Engineer: This site has a proline in a helix, right after a loop glycine. The target is an ANTAR domain-containing protein from Myxococcia, and the binder is a nanobody.

Target: MTPSDPEKTYDRELGVVEALTAVAQQCPHAGIRSHAETALARLAEGGPEVLPQQAFLVLSTIAGWRGERAQQVKRSLRAFLDKHGGAART

Starting binder: QVQLQESGGGLVQAGGSLRLSCAGSGRTLFGYYAAWFRQAPGKEREFVSSIVIGVGLTVYRDSVKGRFTIARDNAANAVYLQMNSLKPEDTAVYYCAAFIDGLFKTYWGQGTQVTVSS

Modelled complex:
């Protein structure tokens, strides 16, 4: 039995809401966190139909966020938009 | 396939309390948006409350603020609506909805009747 390891891994693809939550809680840039907080507020108010546009807008703001968590989030948002975000591709 | 089931409805006197529960079956509710709606006879279905579970962000219809609380059940795969200080105008069929994040699909329950007598 291996000892407990506090190191986190970031291999799993996140769902779209999970990814937006990670931006809001973990991105070091306050302006970017604010965009993700707005996206989650719009989800709470307007329901899940807002998610393709909000994911697109947030993804467009996080290019400068670096690290393993940031890469996981970017991959996850891109994967969501590839599947469900027709407008984001234009 | 996800199926949602509401429970906890019933008849209660004005000023009383009820707790509605919305539980998933089949798959784990891996989605971080859930909501309650209600529909009274002769009226359109109306929004009551929502939660973005991961951050705990909640929204309430103005007429229920301070009386109703939406929250995740600690056991997971469930959301509840605590309804306090109930009024006759709260009488309706209550429906839960859950968004399944990985499936990008919203599921609805069958509804549970809440009747508040004066």
């Amino acid at each position: 039995m291996t000892p407990s390891d506090p190191e986190k891994t970031y291999d799993r693809e996140l769902g779209v809401v999970e990814a937006l939550t990670a931006v809001a809680q973990q991105c070091p840039h306050a302006g970017i966190r604010s965009h993700a907080e707005t996206a989650l507020a719009r989800l709470a108010e307007g329901g899940p139909e807002v998610l393709p546009q909000q994911a697109f807008l947030v993804l467009s703001t996080i290019a400068g966020w670096r690290g393993e968590r940031a890469q996981q989030v970017k991959r996850s948002l891109r994967a969501f938009l590839d599947k469900h975000g027709g407008a984001a591709r234009t | 396939q996800v199926q949602l089931q509401e429970s906890g409805g019933g008849l209660v006197q004005a000023g009383g309390s009820l707790r509605l529960s919305c539980a998933g079956s089949g798959r784990t509710l891996f989605g971080y948006y859930a909501a309650w709606f209600r529909q009274a006879p002769g009226k359109e279905r109306e929004f009551v409350s929502s939660i973005v579970i991961g951050v705990g962000l909640t929204v309430y219809r103005d007429s229920v603020k301070g009386r109703f609380t939406i929250a995740r059940d600690n056991a997971a795969n469930a959301v509840y609506l605590q309804m306090n200080s109930l009024k006759p105008e709260d009488t309706a069929v209550y429906y839960c909805a859950a968004f399944i994040d990985g499936l990008f699909k919203t599921y609805w329950g069958q509804g549970t009747q809440v009747t508040v007598s004066s």

Where does the nanobody sit?

Analyst: Numbering each chain sequentially, binder Y33 in CDR1 and F99 in CDR3 meet that proline, the target's P48. CDR2 covers the target's L40 to E45, and binder D101 hydrogen-bonds to the target backbone from V16 to E18. All structures and outcomes here are computed, with no experimental check.

Engineer: Should the variant with L57I and F104Y bind worse than the start, our first parent?

Analyst: No, it is predicted to bind better, and becomes the parent. In CDR2, I57 keeps the target's L40 and A41 but leaves A44. In CDR3, Y104 keeps the target's L51, F80 and H84 but leaves P52. These contacts don't explain the gain.

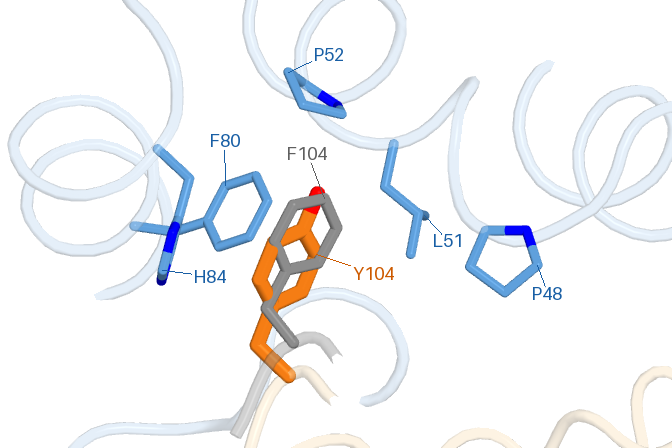
F104Y beside target P48, L51, P52, F80 and H84, with the old side chain gray, the new one orange and target residues blue. Only one of the repeated predictions is pictured each time, with dashes for its possible hydrogen bonds; the text counts only contacts that most of the models share.

Engineer: Are Y33I, V52F, Y104N and T106W together beneficial, detrimental or neutral?

Analyst: Highly detrimental in the prediction, with no reliable pose. Binder Y33 loses the ring that lies against target L43, G47 and P48, and F52 may crowd target L43 and A44, but no single edit can be blamed.

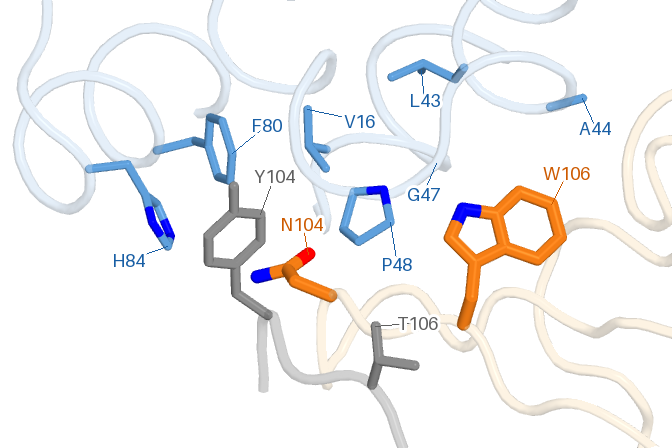
Y104N and T106W with target V16, L43, A44, P48, F80 and H84.

Engineer: How would G31V with Y104S change engagement?

Analyst: Predicted engagement is about unchanged, so the parent stays. Binder position 31 loses a faint touch on target V17, while S104 leaves target L51 but still reaches F80 and H84. This parent apparently manages without a ring there.

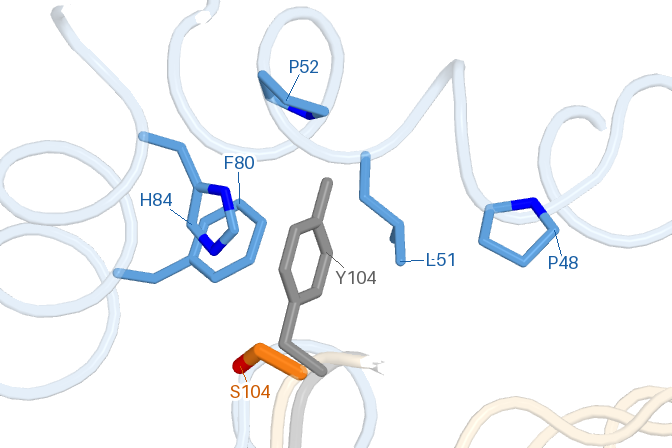
Y104S with target P48, L51, P52, F80 and H84.

Engineer: True or false: S50N, F99H and T106R would cost binding.

Analyst: True, predicted binding falls sharply and the placement becomes uncertain. In the parent, binder S50 hydrogen-bonds to the target's A44 backbone, and F99 rests on target V16, V17, P48 and L51. More polar side chains at 99 and 106 may suit that greasy patch poorly.

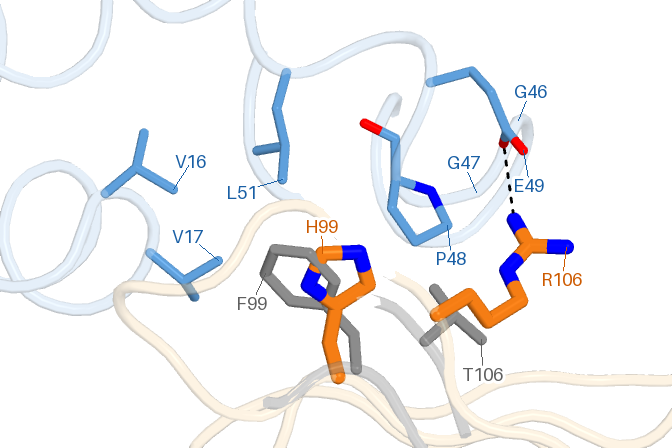
F99H and T106R with target V16, V17, P48, E49 and L51.

Engineer: What happens with G54T, F99L and L103I?

Analyst: Predicted binding improves, and this becomes the parent. Binder G54 only grazes target Q25, whereas T54 packs against target T21 and hydrogen-bonds to it. L99 makes lighter contact than phenylalanine, and 103 stays off the target. Binder Y104 gains packing and a backbone hydrogen bond at target P48, while D101 loses target G15 and V16. The new bonds may outweigh those losses.

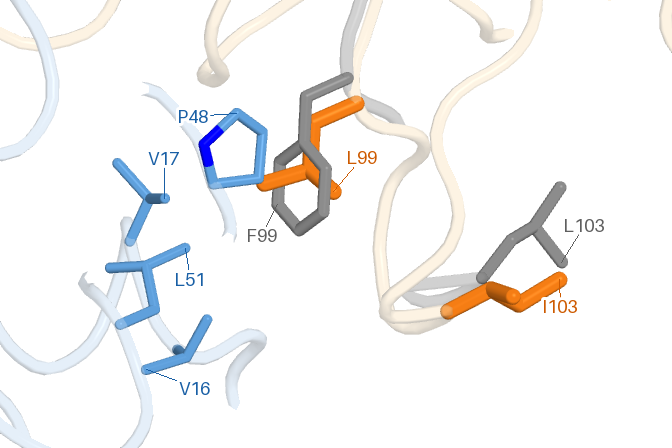
F99L and L103I with target V16, V17, P48 and L51.

Engineer: Should Y33P, V59T, Y104V and T106D bind worse than that parent?

Analyst: Yes, far worse by prediction, and no dependable pose emerges. Both binder tyrosines flanking target P48 go, and threonine brings a hydroxyl to where V59 packs on target A44 and E45. Any of these could matter.

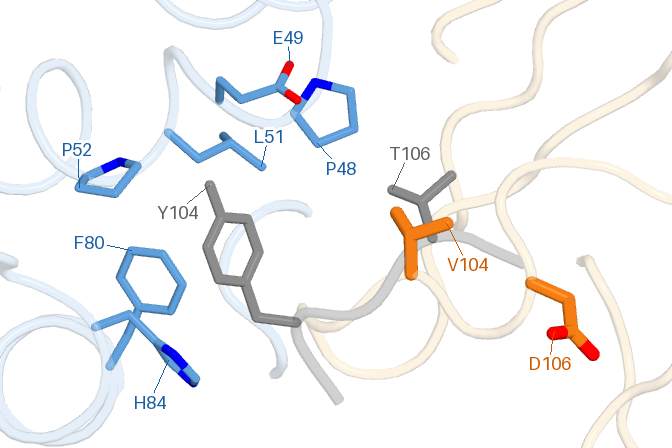
Y104V and T106D laid onto the parent's pose, with target P48, E49, L51, F80 and H84.

Engineer: Which label fits S50M, I57T and Y104F: beneficial, detrimental or neutral?

Analyst: Strongly detrimental, as modelled, with the complex left uncertain. Binder positions 50 and 104 lose the hydroxyls that can bond to the target backbone at A44 and P48. Threonine at 57 also offers less nonpolar surface to target L40 and A41.

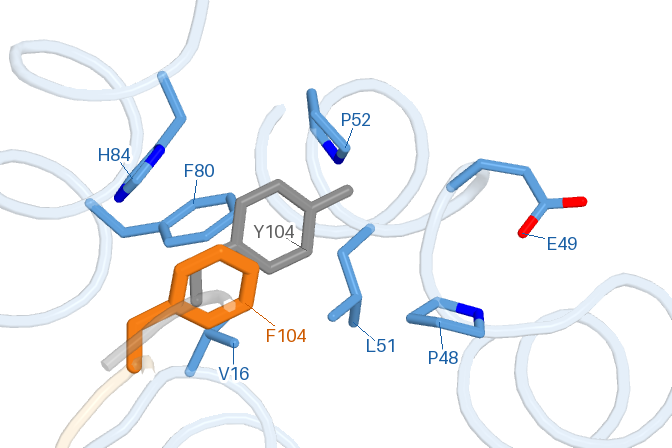
Y104F with target V16, P48, L51, P52, F80 and H84.

Engineer: What do Y33T, D101N and T106A do to engagement?

Analyst: They greatly weaken predicted engagement, leaving no trustworthy pose. In this parent, binder D101 has no stable contact and T106 only brushes target P48. That makes losing Y33's packing the natural suspect, though it isn't isolated.

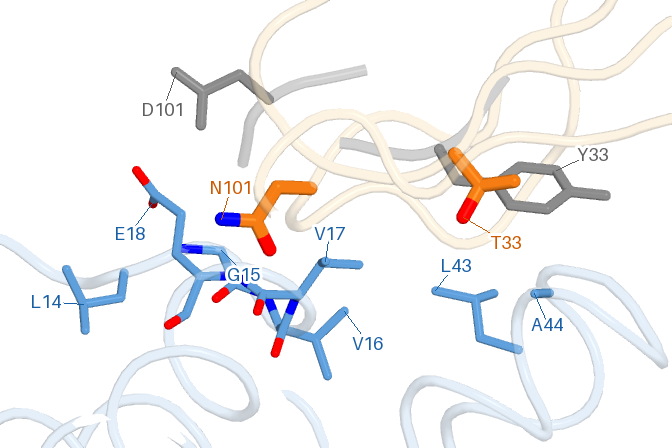
Y33T and D101N laid onto the parent's pose, with target V16, V17, E18, L43 and A44.

Engineer: True or false: T28G, L29V, G56N and T106L would cost binding.

Analyst: False, predicted binding is retained at about the same level, and the parent stays. Binder positions 28, 29 and 56 make no lasting contact before or after. L106 sits more fully against target P48, without evident benefit.

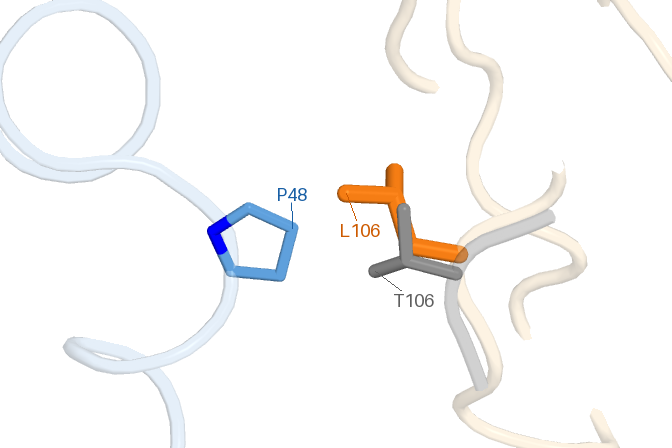
T106L beside target P48.

Engineer: What happens with T28S, F30L, I100D and T106V?

Analyst: Binding is expected to improve, and this is the new parent. Valine swaps threonine's hydroxyl for a methyl and packs on target P48. The other edited positions stay off the target, yet binder D101 regains target G15 and backbone bonds to V16 and V17. Its neighbour D100 may reshape CDR3, but the credit can't be assigned.

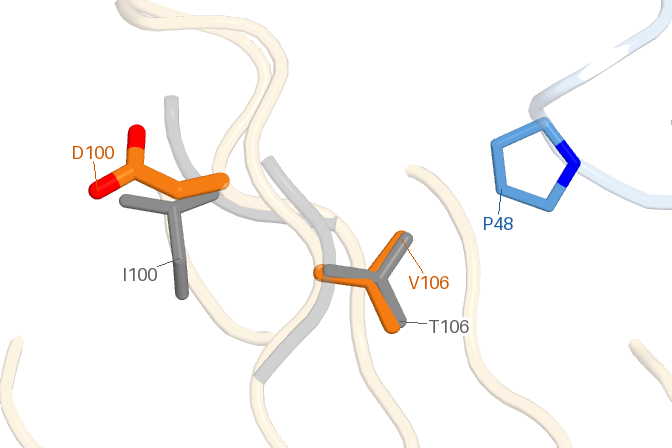
T106V and I100D with target P48.

Engineer: Should L29V, G56N and V106L bind worse than the parent?

Analyst: No, about the same in the prediction, so the parent stays. Binder positions 29 and 56 again lie off the interface, and L106 only skims target P48. Extra bulk there seems to add nothing.

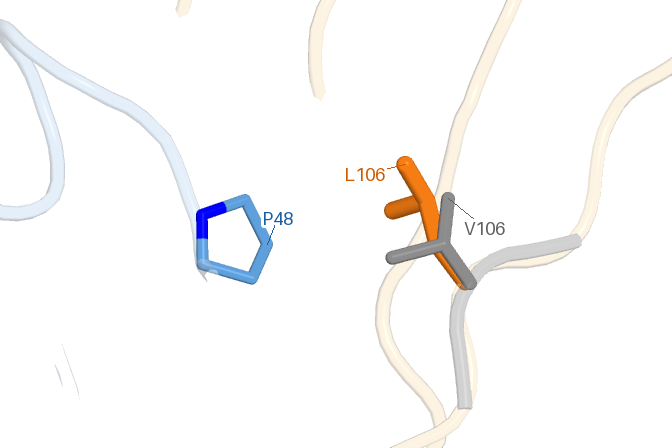
V106L beside target P48.

Engineer: Beneficial, detrimental or neutral for V59I with Y104R?

Analyst: Very detrimental, as computed. Binder I59 keeps target A44 and E45, and D101 adds packing on target V16. But R104 retains only target F80, losing L51, P52, H84 and both the packing and hydrogen bond at P48. A flexible, charged side chain probably fits this largely nonpolar surface badly.

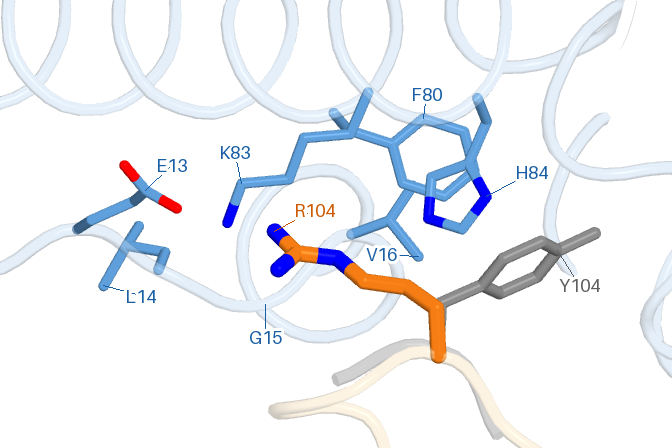
Y104R with target E13, V16, F80, K83 and H84.

Engineer: How would Y32F, V55S and Y104F change engagement?

Analyst: They weaken predicted engagement. Binder F32 still packs on target V17 and E18, while S55 loosens the contact with target L40. F104 keeps all the tyrosine's packing and adds target V16, but cannot hydrogen-bond to P48. Either that missing bond or the looser L40 contact could explain the drop.

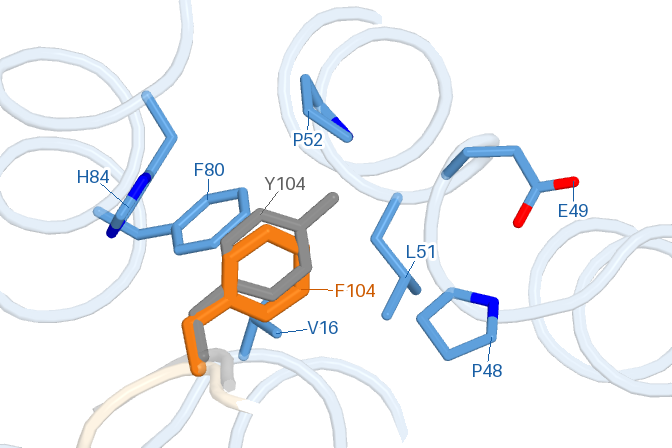
Y104F with target V16, P48, L51, P52, F80 and H84.

Engineer: True or false: Y32L, L99S, Y104W and V106A would cost binding.

Analyst: True, much predicted binding is lost. Binder L32 leaves target V17 and E18, and D101 loses its V17 packing and E18 bond. S99 and A106 still touch target P48. W104 keeps target F80, reaches E49 and bonds to H84, but abandons P48, L51 and P52. Its new contacts apparently don't compensate.

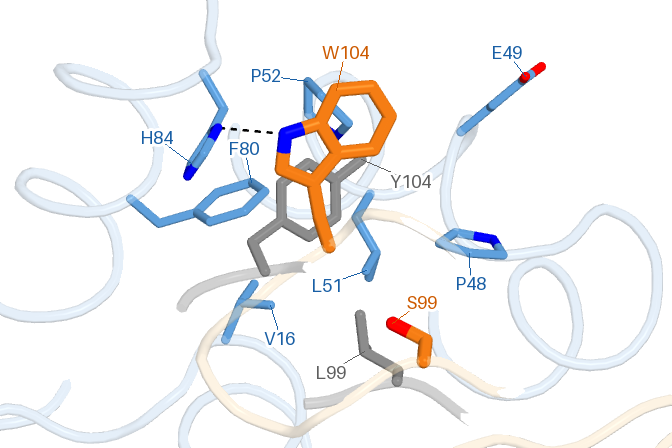
Y104W and L99S with target V16, P48, E49, L51, F80 and H84.

Engineer: What happens with Y33L and T54L?

Analyst: Predicted binding deteriorates badly. Binder L33 keeps target L43 but no longer reaches G47 or P48, and L54 touches target T21 without a hydrogen bond. Binder V52, Y104 and V106 also lose target L40, P52 and P48 respectively, suggesting that the loosening spreads.

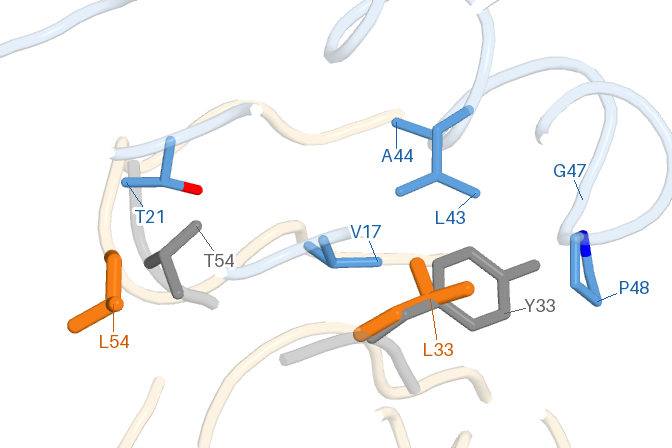
Y33L and T54L with target T21, L43, A44, G47 and P48.

Engineer: Should V52F, V59W, D101L and Y104R bind worse than the parent?

Analyst: Yes, they are predicted to bind far worse, with no credible pose. Large rings replace the binder valines lying against the target's L40 to E45 helix. Leucine lacks the carboxylate that can bond to the target's V16 to E18 backbone, and arginine again replaces Y104. These effects can't be separated.

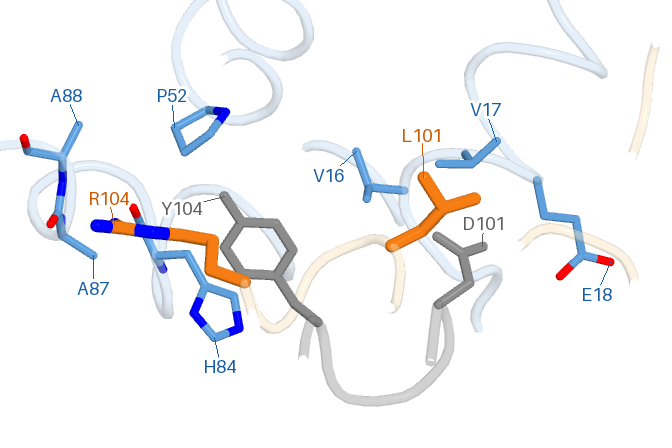
Y104R and D101L laid onto the parent's pose, with target V16, V17, E18, P52 and H84.

Engineer: Which design comes out best overall?

Analyst: The current parent, carrying T28S, F30L, G54T, L57I, F99L, I100D, L103I, F104Y and T106V. It is predicted to bind far better than the start, with a confidently modelled interface.

Final binder: QVQLQESGGGLVQAGGSLRLSCAGSGRSLLGYYAAWFRQAPGKEREFVSSIVITVGITVYRDSVKGRFTIARDNAANAVYLQMNSLKPEDTAVYYCAALDDGIYKVYWGQGTQVTVSS

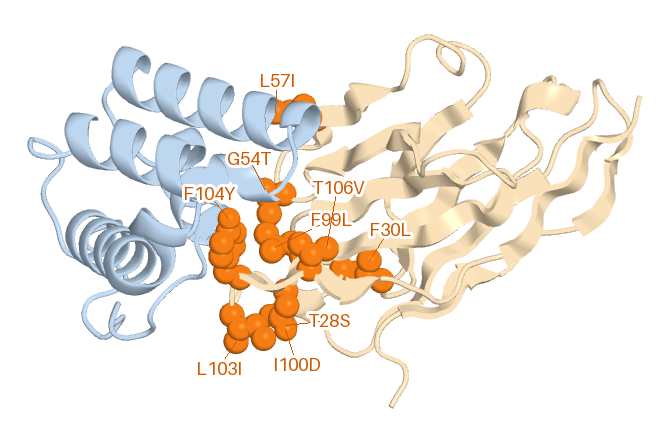
The whole final complex, with the target pale blue, the binder pale orange and side chains that differ from the start as orange spheres.

Engineer: So what does this target want from a binder?

Analyst: The predictions favor surrounding the target's P48 with binder Y33, L99, Y104 and V106. Every variant replacing Y33 fares far worse, though always alongside other edits. Tyrosine at 104 combines a backbone hydrogen bond with packing across target L51, P52, F80 and H84, although an earlier parent tolerates serine.

Along the target's L40 to E45 helix, they favor compact nonpolar side chains at binder 52, 55, 57 and 59. Short polar ones supply hydrogen bonds: binder S50 to target A44, T54 to target T21, and D101 to the target's V16 to E18 backbone, despite E18's like charge nearby. An aromatic ring at binder 32 covers target V17 and E18.

With the caution that every variant combines edits, the predictions argue against losing the ring at binder 33, enlarging 50 or 52, and putting arginine or tryptophan at 104 or charge at 106.